Substitutions in a nanobody against a Rhodospirillales PAS domain-containing protein

The target was a PAS domain-containing protein from Rhodospirillales: MPERPPAARADFPVESLTPWIGHIQIVERIGDGDSVRHRVRLVGTRIVYYEGRDNTGKFLDDVIPMDQRDELLEPYRRCADSRAPVYTSFYNCSEAAISSQLERLILPLAADGKTIDQFLVAIYRAAT

The starting nanobody, numbered sequentially along its chain, was: EVQLVESGGGLVQAGGSLRLSCVASGIDADDIVLAWYRQPPGNERDWVATIYQVNTHYADSVKGRFTVSRDNAKNTLYLQMNSLEPEDTATYYCWDLIRGIWGQGTLVTVSS

In silico complex, binder last:
Amino acid sequence: MPERPPAARADFPVESLTPWIGHIQIVERIGDGDSVRHRVRLVGTRIVYYEGRDNTGKFLDDVIPMDQRDELLEPYRRCADSRAPVYTSFYNCSEAAISSQLERLILPLAADGKTIDQFLVAIYRAAT
Amino acid sequence: EVQLVESGGGLVQAGGSLRLSCVASGIDADDIVLAWYRQPPGNERDWVATIYQVNTHYADSVKGRFTVSRDNAKNTLYLQMNSLEPEDTATYYCWDLIRGIWGQGTLVTVSS
């Protein structure tokens, strides 16, 4: 049987994620150094469905359980440091969320061309 | 009510240019992750370009010929299409990728 396209490709191109409807969110990077926090600015309806709640306006470190923070937040730091896309996968098993393997692509954004101040984040259910 | 309305389509000769508009209401243009898609007659919808604030991305088939831009004062996003080819013939749609909203489309026909 033909294999589904792997969502874990290391260079998952943005233009191949069609349709992206509802699978996109915008996350703000606020602060510097050890004080960096990540705030959800815009969240797509499919992400709300996967997470079981609308996290718009909330800080990720306030809503991610402590035992998952390193796995789920450190990729944002790598994305900002490398100024390059970061691809991760993770299993979402929170009580409020739909249990599933998820793929996440994080793209860095810099309004002034220098400081990474936001991320464009695509989240998809992994092929099983 | 949130709406996106495309306009600017029409008939153009190969090698010509055309600018499409996507007028947003109920949403600030700066808050839209907007994608232009096109659907050639009898075919599936193809991604063309995406814009969010200053960030733009293009499909390989249109790089160097098409440019996306935003005018916040008019709450409008644009697709400037240059060096048009018959293969660019399609109905063009603007989509808000976050909210799942799209316009009704504007037809572009490129004749040889």

All structures and changes in binding described here were predicted by computation, not measured.

The first mutant was Asp30Leu/Tyr52Val. Asp30, in CDR1, only grazed the target's Arg41, whereas Tyr52, in CDR2, lay against the target's Ile26, Leu109 and Gln118 and hydrogen-bonded to Arg41 and Gln118. The mutant scored below the starting design, which remained the template. It had no reliable docked model, so its contacts were unknown, but valine has neither the reach nor the hydroxyl of tyrosine.

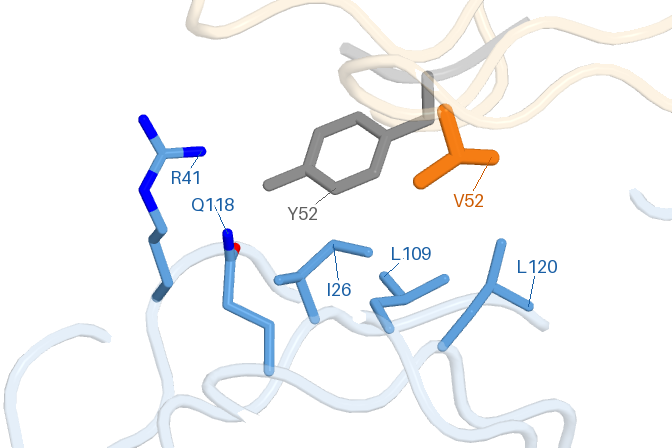
Tyr52Val laid onto the template's pose near the target's Ile26, Arg41 and Gln118, with the old side chain gray, the new one orange and target residues blue. The close-ups each come from a single predicted structure, whose polar contacts are dashed; the text goes by what most predictions agree on, which may be fewer bonds.

Tyr52Glu/Leu97Lys changed the same tyrosine along with CDR3's Leu97, which rested on the target's Ile21 and made a backbone hydrogen bond with Gly22. This pair was predicted to bind far worse. No dependable pose emerged; placing two charges against largely nonpolar surface was probably costly.

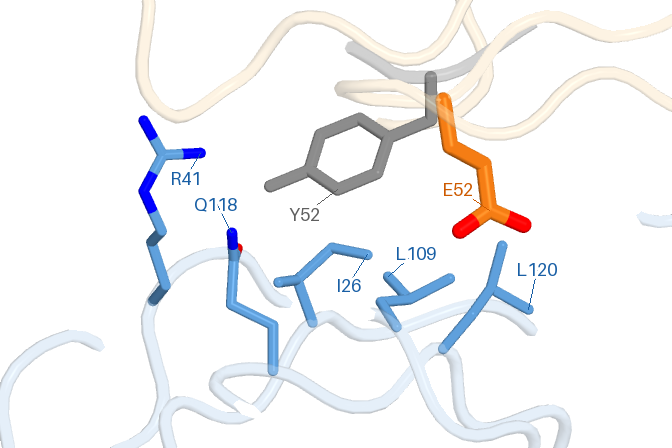
Tyr52Glu overlaid on the template's pose, with the target's Ile26, Arg41 and Leu109.

In Tyr52Gln/Gln53Thr/Gly100Ile, both binder residues that hydrogen-bonded to the target's Gln118 were replaced, as was a CDR3 glycine at the edge of the target's Ile21. The mutant underperformed badly in silico, and its position on the target was uncertain. Glutamine can hydrogen-bond but offers no ring for packing, and threonine may have been too short to reach Gln118.

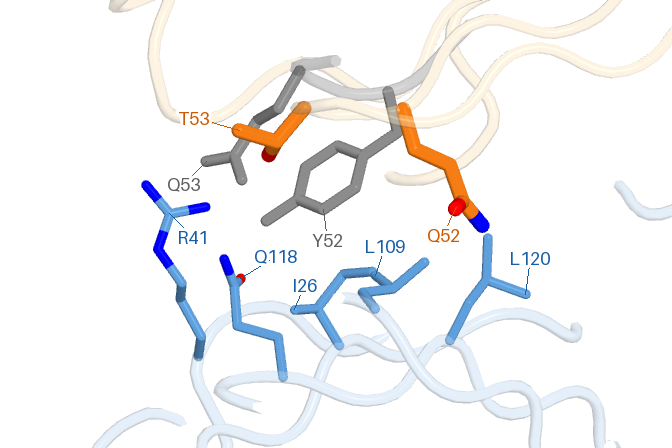
Tyr52Gln/Gln53Thr on the template's pose, beside the target's Arg41 and Gln118.

Tyr52Leu/Val54Leu/Gly100Leu put leucine at positions 52 and 100 and in place of Val54, which touched the target's Ala111. It scored below the template and could not be docked reliably. Hydrophobic bulk apparently did not make up for the tyrosine's shape and polar tip, although any of the three leucines could have contributed.

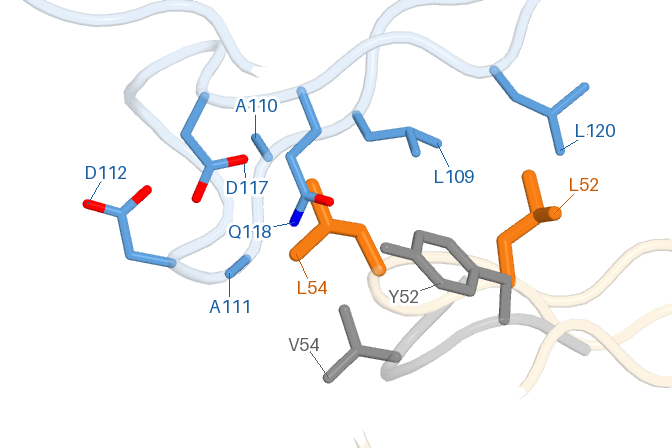
Tyr52Leu/Val54Leu superposed on the template's pose, near the target's Leu109, Ala111 and Gln118.

Next came Asn55Asp/Leu97Pro. Asn55, in CDR2, sat against the target's Leu109, and Leu97 supplied the main-chain link to Gly22. The combination was predicted to be severely damaging and gave no trustworthy complex. Proline lacks an amide hydrogen and restricts the backbone, which could have disrupted that link, while aspartate would have brought a charge up to a leucine.

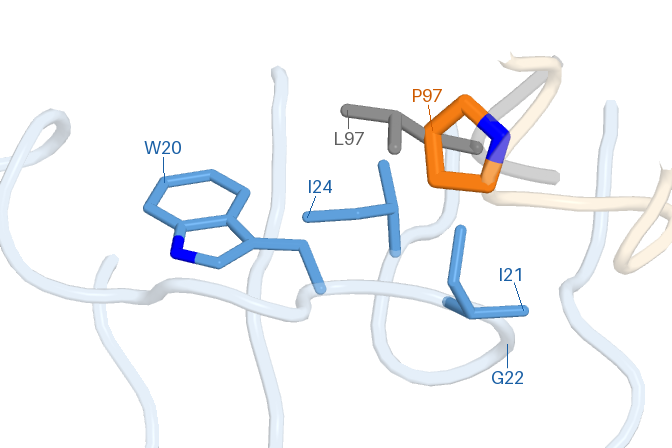
Leu97Pro laid onto the template's pose, with the target's Trp20, Ile21, Gly22 and Ile24.

Val33Leu/Tyr52Phe made conservative changes to two binder residues that shared the target's Ile26, one from CDR1 and one from CDR2. These were expected to hurt, and the pose was unresolved. Phenylalanine keeps the ring but drops the hydroxyl, suggesting that the tyrosine's hydrogen bonds mattered, though a larger residue 33 might also have crowded Ile26.

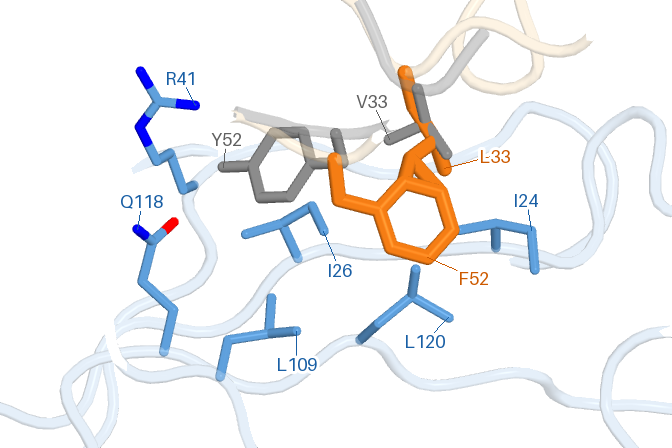
Tyr52Phe/Val33Leu overlaid on the template's pose, around the target's Ile26, Arg41 and Gln118.

Asn55His/Ile98Leu altered the asparagine on the target's Leu109 and a CDR3 isoleucine lying against the target's Ile24 and Leu42. The mutant outperformed the template in silico and took its place. His55 touched Ala110 as well as Leu109. Leu98 kept both earlier partners, reached Gly44 and formed a backbone hydrogen bond with Thr45. Moving the branch away from the main chain may have let CDR3 settle closer, but the two substitutions could not be credited separately.

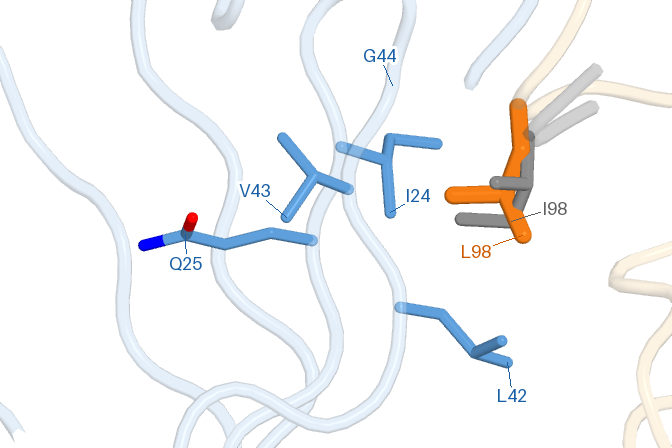
Ile98Leu among the target's Ile24, Leu42, Val43 and Gly44.

On this template, Asp31Asn/Tyr52Trp/Leu98Val changed the new leucine, the tyrosine and CDR1's Asp31, which formed a salt bridge with the target's Arg41. Both Asp31 and Tyr52 now also touched Leu42. The mutant scored far below the template, with no reliable pose. Plausible costs included the neutralized salt bridge, an oversized ring at 52 and a shorter side chain at 98.

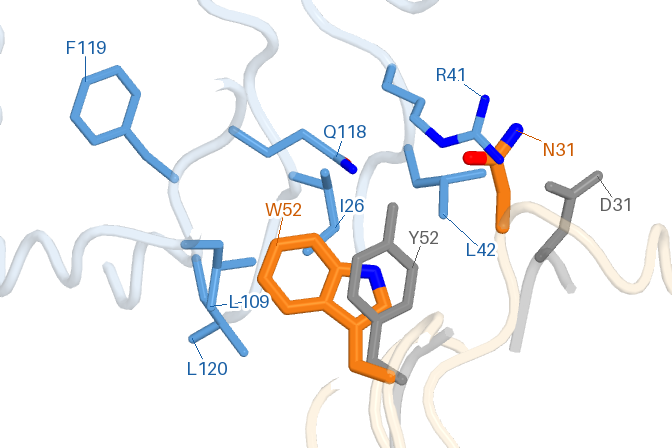
Tyr52Trp/Asp31Asn on the template's pose, near the target's Ile26, Arg41, Leu42 and Gln118.

Asp31Gly/Tyr52Glu replaced both of the binder's polar partners for the target's Arg41. Much worse binding was predicted, and the mutant was not placed with confidence. Glutamate might in principle have paired with the arginine, but it seemingly could not stand in for both the aspartate and the aromatic ring.

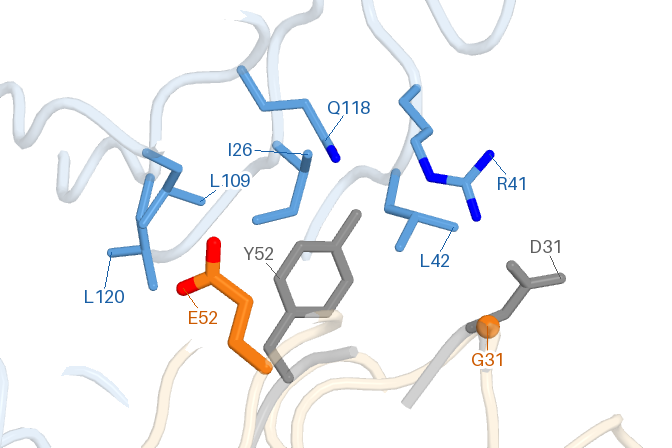
Tyr52Glu/Asp31Gly superposed on the template's pose, with the target's Arg41, Leu42 and Leu109.

Asp31Tyr/Val54Leu/Gly100Gln enlarged the binder residues next to the target's Arg41, Ala111 and Ile21, respectively. Together these substitutions were expected to hurt considerably. Without a dependable model the cause stayed open, although tyrosine could not have preserved the salt bridge.

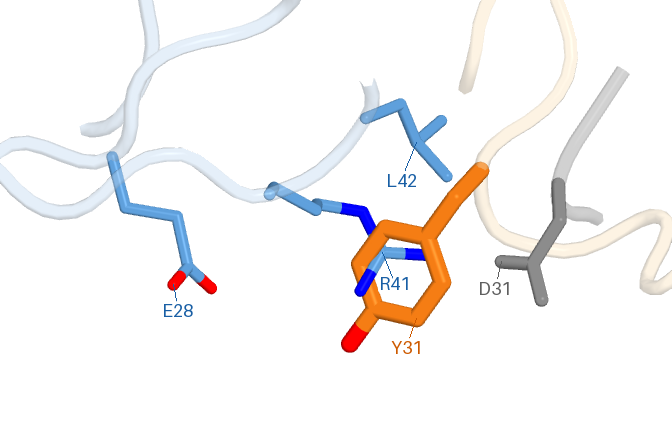
Asp31Tyr laid onto the template's pose, beside the target's Glu28, Arg41 and Leu42.

Val54Met/His55Leu/Gly100Met changed the two CDR2 residues covering the target's Leu109, Ala110 and Ala111, plus the glycine near Ile21. It underperformed by a wide margin in silico and yielded no clear pose. The earlier contacts did not explain this, since nonpolar side chains might have been thought to suit such partners.

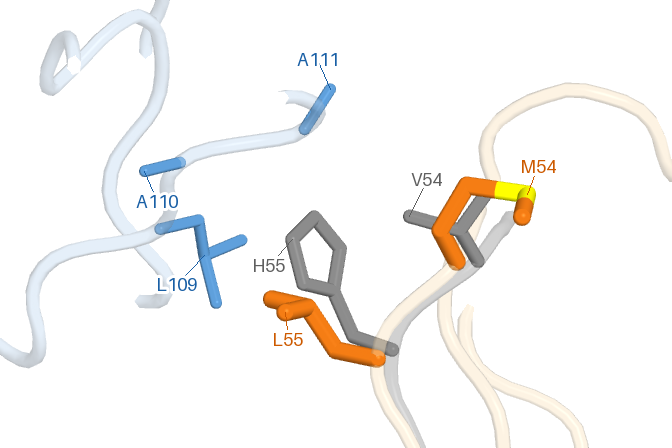
His55Leu/Val54Met overlaid on the template's pose, along the target's Leu109, Ala110 and Ala111.

Asp31Leu/Leu97Thr exchanged the salt-bridging aspartate and the leucine that, in this template, touched the target's Ile24 while bonding to the Gly22 backbone. The predicted damage was large, and docking was inconclusive. Leucine cannot pair with an arginine's charge, and threonine probably offered too little nonpolar surface at 97.

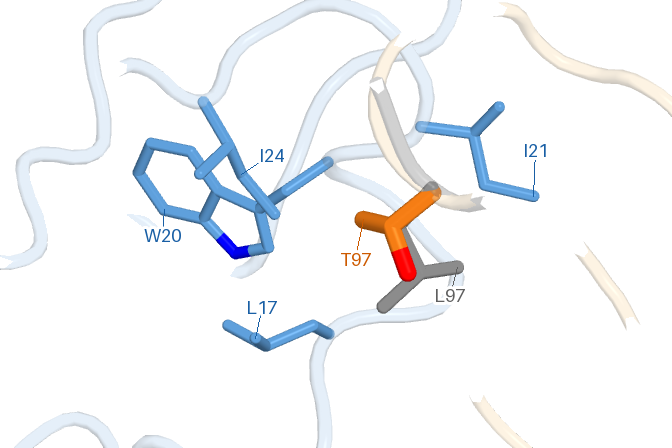
Leu97Thr on the template's pose, near the target's Leu17, Trp20, Ile21 and Ile24.

Leu98Phe/Arg99Trp introduced adjacent aromatics into CDR3, where Leu98 fitted among the target's Ile24, Leu42 and Gly44 and Arg99 merely brushed Thr45. This mutant scored well below the template and lacked a convincing pose. The rings may have been too bulky for a loop lying so near the target's main chain.

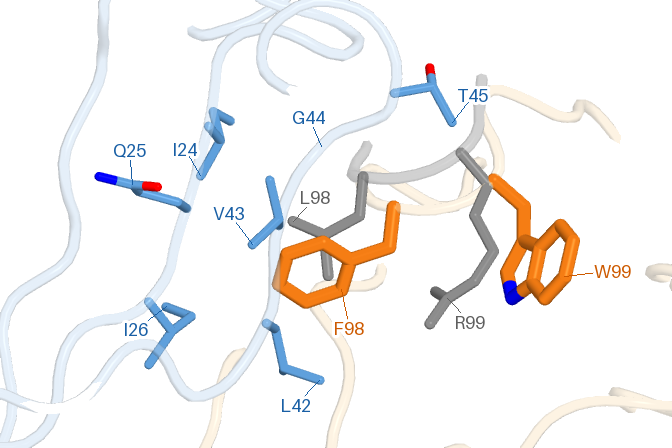
Leu98Phe/Arg99Trp superposed on the template's pose, with the target's Ile24, Leu42, Gly44 and Thr45.

Val54Tyr/Arg99Thr involved two lightly engaged binder residues, the valine on the target's Ala111 and the arginine near Thr45. It was predicted to bind much worse, with no reliable complex. Such sparse contacts gave little explanation, though position 54 may have had limited room.

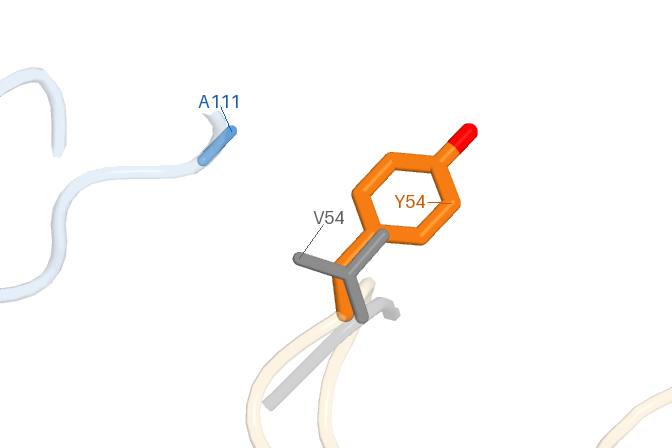
Val54Tyr laid onto the template's pose, next to the target's Ala111.

His57Trp/Tyr58Trp changed two further CDR2 residues. His57 only skimmed the target's Val14, and Tyr58 had no consistent partner. The mutant scored far above the template and was carried forward. Trp57 lay against the target's Phe12, Leu109 and Leu120, while Trp58 still made no lasting contact. The larger ring at 57 probably covered a hydrophobic patch that histidine had left unused, although an indirect contribution from Trp58 could not be excluded.

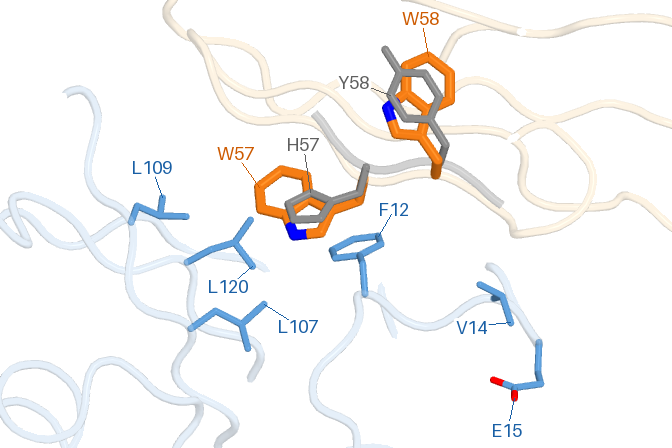
His57Trp/Tyr58Trp with the target's Phe12, Val14, Leu109 and Leu120.

Asp30Tyr/Asp31Pro/Tyr52Val then replaced three binder residues around the target's Arg41: its marginal neighbor, its salt-bridge partner and its hydrogen-bonding tyrosine. The set was predicted to be highly damaging, and no firm pose was found. Even with Trp57 present, the interface apparently could not absorb these losses, and proline may also have distorted CDR1.

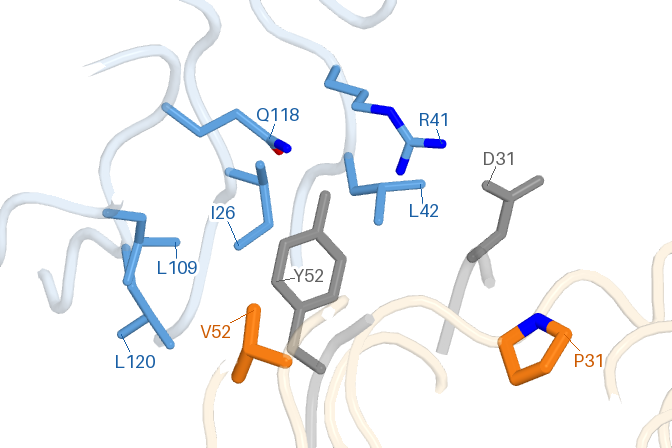
Tyr52Val/Asp31Pro overlaid on the template's pose, near the target's Ile26, Arg41, Leu42 and Gln118.

Val33Ile/Gln53His added a methyl group to the binder residue on the target's Ile26 and swapped the glutamine bonded to Gln118. The mutant fell far below the template in silico and could not be positioned reliably. Packing at Ile26 may already have been tight, or the stiffer histidine may have missed the hydrogen bond.

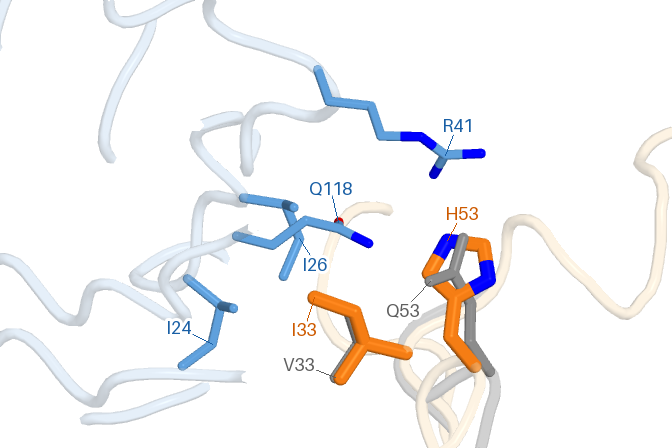
Val33Ile/Gln53His on the template's pose, with the target's Ile24, Ile26, Arg41 and Gln118.

In Thr50Trp/Trp95Ile/Gly100Glu, the CDR2 threonine had no stable target contact, CDR3's Trp95 leaned on the target's Ile21, and Gly100 scarcely reached that residue. The mutant was predicted to bind better and became the template. Trp50 met the target's Pro5, Trp20 and Ile24, and Ile95 retained Ile21. Glu100 lay against Ile21, Gly22 and Arg46, hydrogen-bonded to Thr45 and formed a salt bridge with Arg46. Added nonpolar packing and a matched charge presumably outweighed Trp57's loss of contact with Phe12, though no substitution was tested alone.

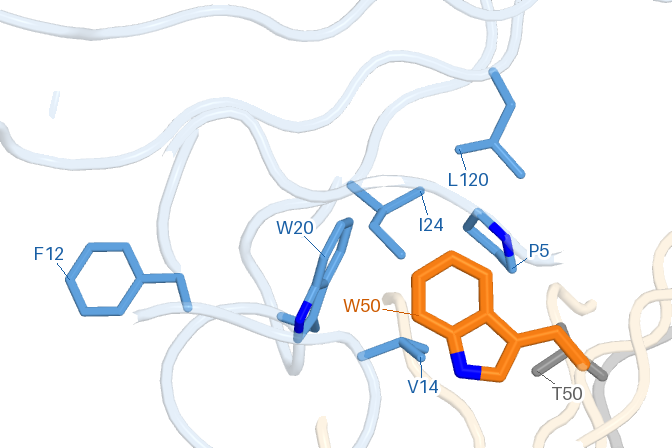
Thr50Trp among the target's Pro5, Val14, Trp20 and Ile24.

Tyr52Lys/Leu98Phe replaced the tyrosine bridging the target's Arg41 and Gln118 and the leucine seated by Ile24, Leu42 and Thr45. It was expected to hurt greatly and gave no dependable pose. Lysine would likely have been repelled by Arg41, and phenylalanine may again have crowded CDR3.

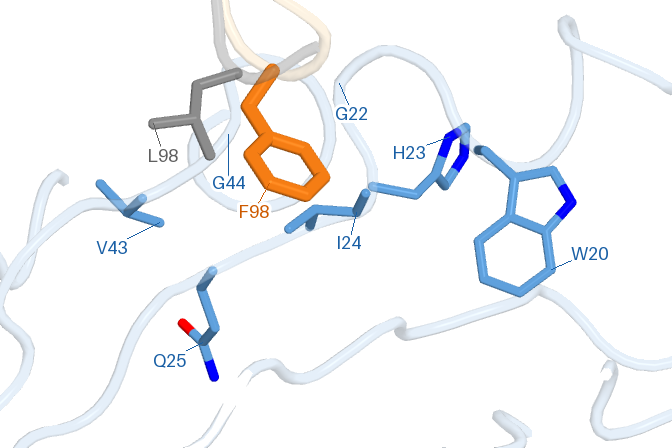
Leu98Phe laid onto the template's pose, near the target's Gly22, Ile24, Val43 and Gly44.

The best design therefore carried Thr50Trp/Asn55His/His57Trp/Tyr58Trp/Trp95Ile/Ile98Leu/Gly100Glu. It had a confidently modelled interface and was predicted to bind far better than the starting nanobody. Its sequence was: EVQLVESGGGLVQAGGSLRLSCVASGIDADDIVLAWYRQPPGNERDWVAWIYQVHTWWADSVKGRFTVSRDNAKNTLYLQMNSLEPEDTATYYCIDLLREIWGQGTLVTVSS

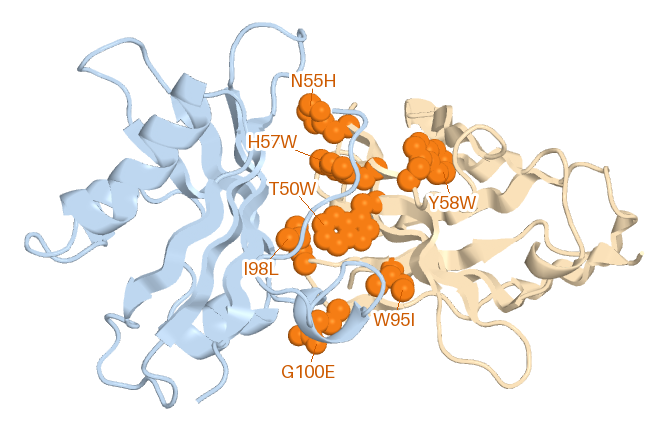
The whole final complex, with the target pale blue, the binder pale orange and side chains that differ from the start as orange spheres.

For this target, the predictions favored close hydrophobic packing flanked by specific polar partners. On the binder, that meant Tyr52 spanning the target's Ile26 and Leu109 while bonding to Arg41 and Gln118, supported by Gln53, with acidic residues at 31 and 100 facing the target's Arg41 and Arg46. Tryptophan suited binder position 50, against Pro5, Trp20 and Ile24, and position 57, against Leu109 and Leu120. Leucines at 97 and 98 combined nonpolar packing with backbone bonds to the target's Gly22 and Thr45, while the binder's Ile95 covered Ile21 and His55 covered Leu109 and Ala110.

The predictions disfavored every mutant that replaced the binder's Tyr52, Asp31 or Leu97, enlarged Val33 or Val54, put phenylalanine or valine at 98, or placed an uncharged side chain at 100. Because substitutions always came in groups, these were patterns rather than isolated effects. The largest predicted gain came when a marginal position acquired a large aromatic side chain and the established contacts were left in place.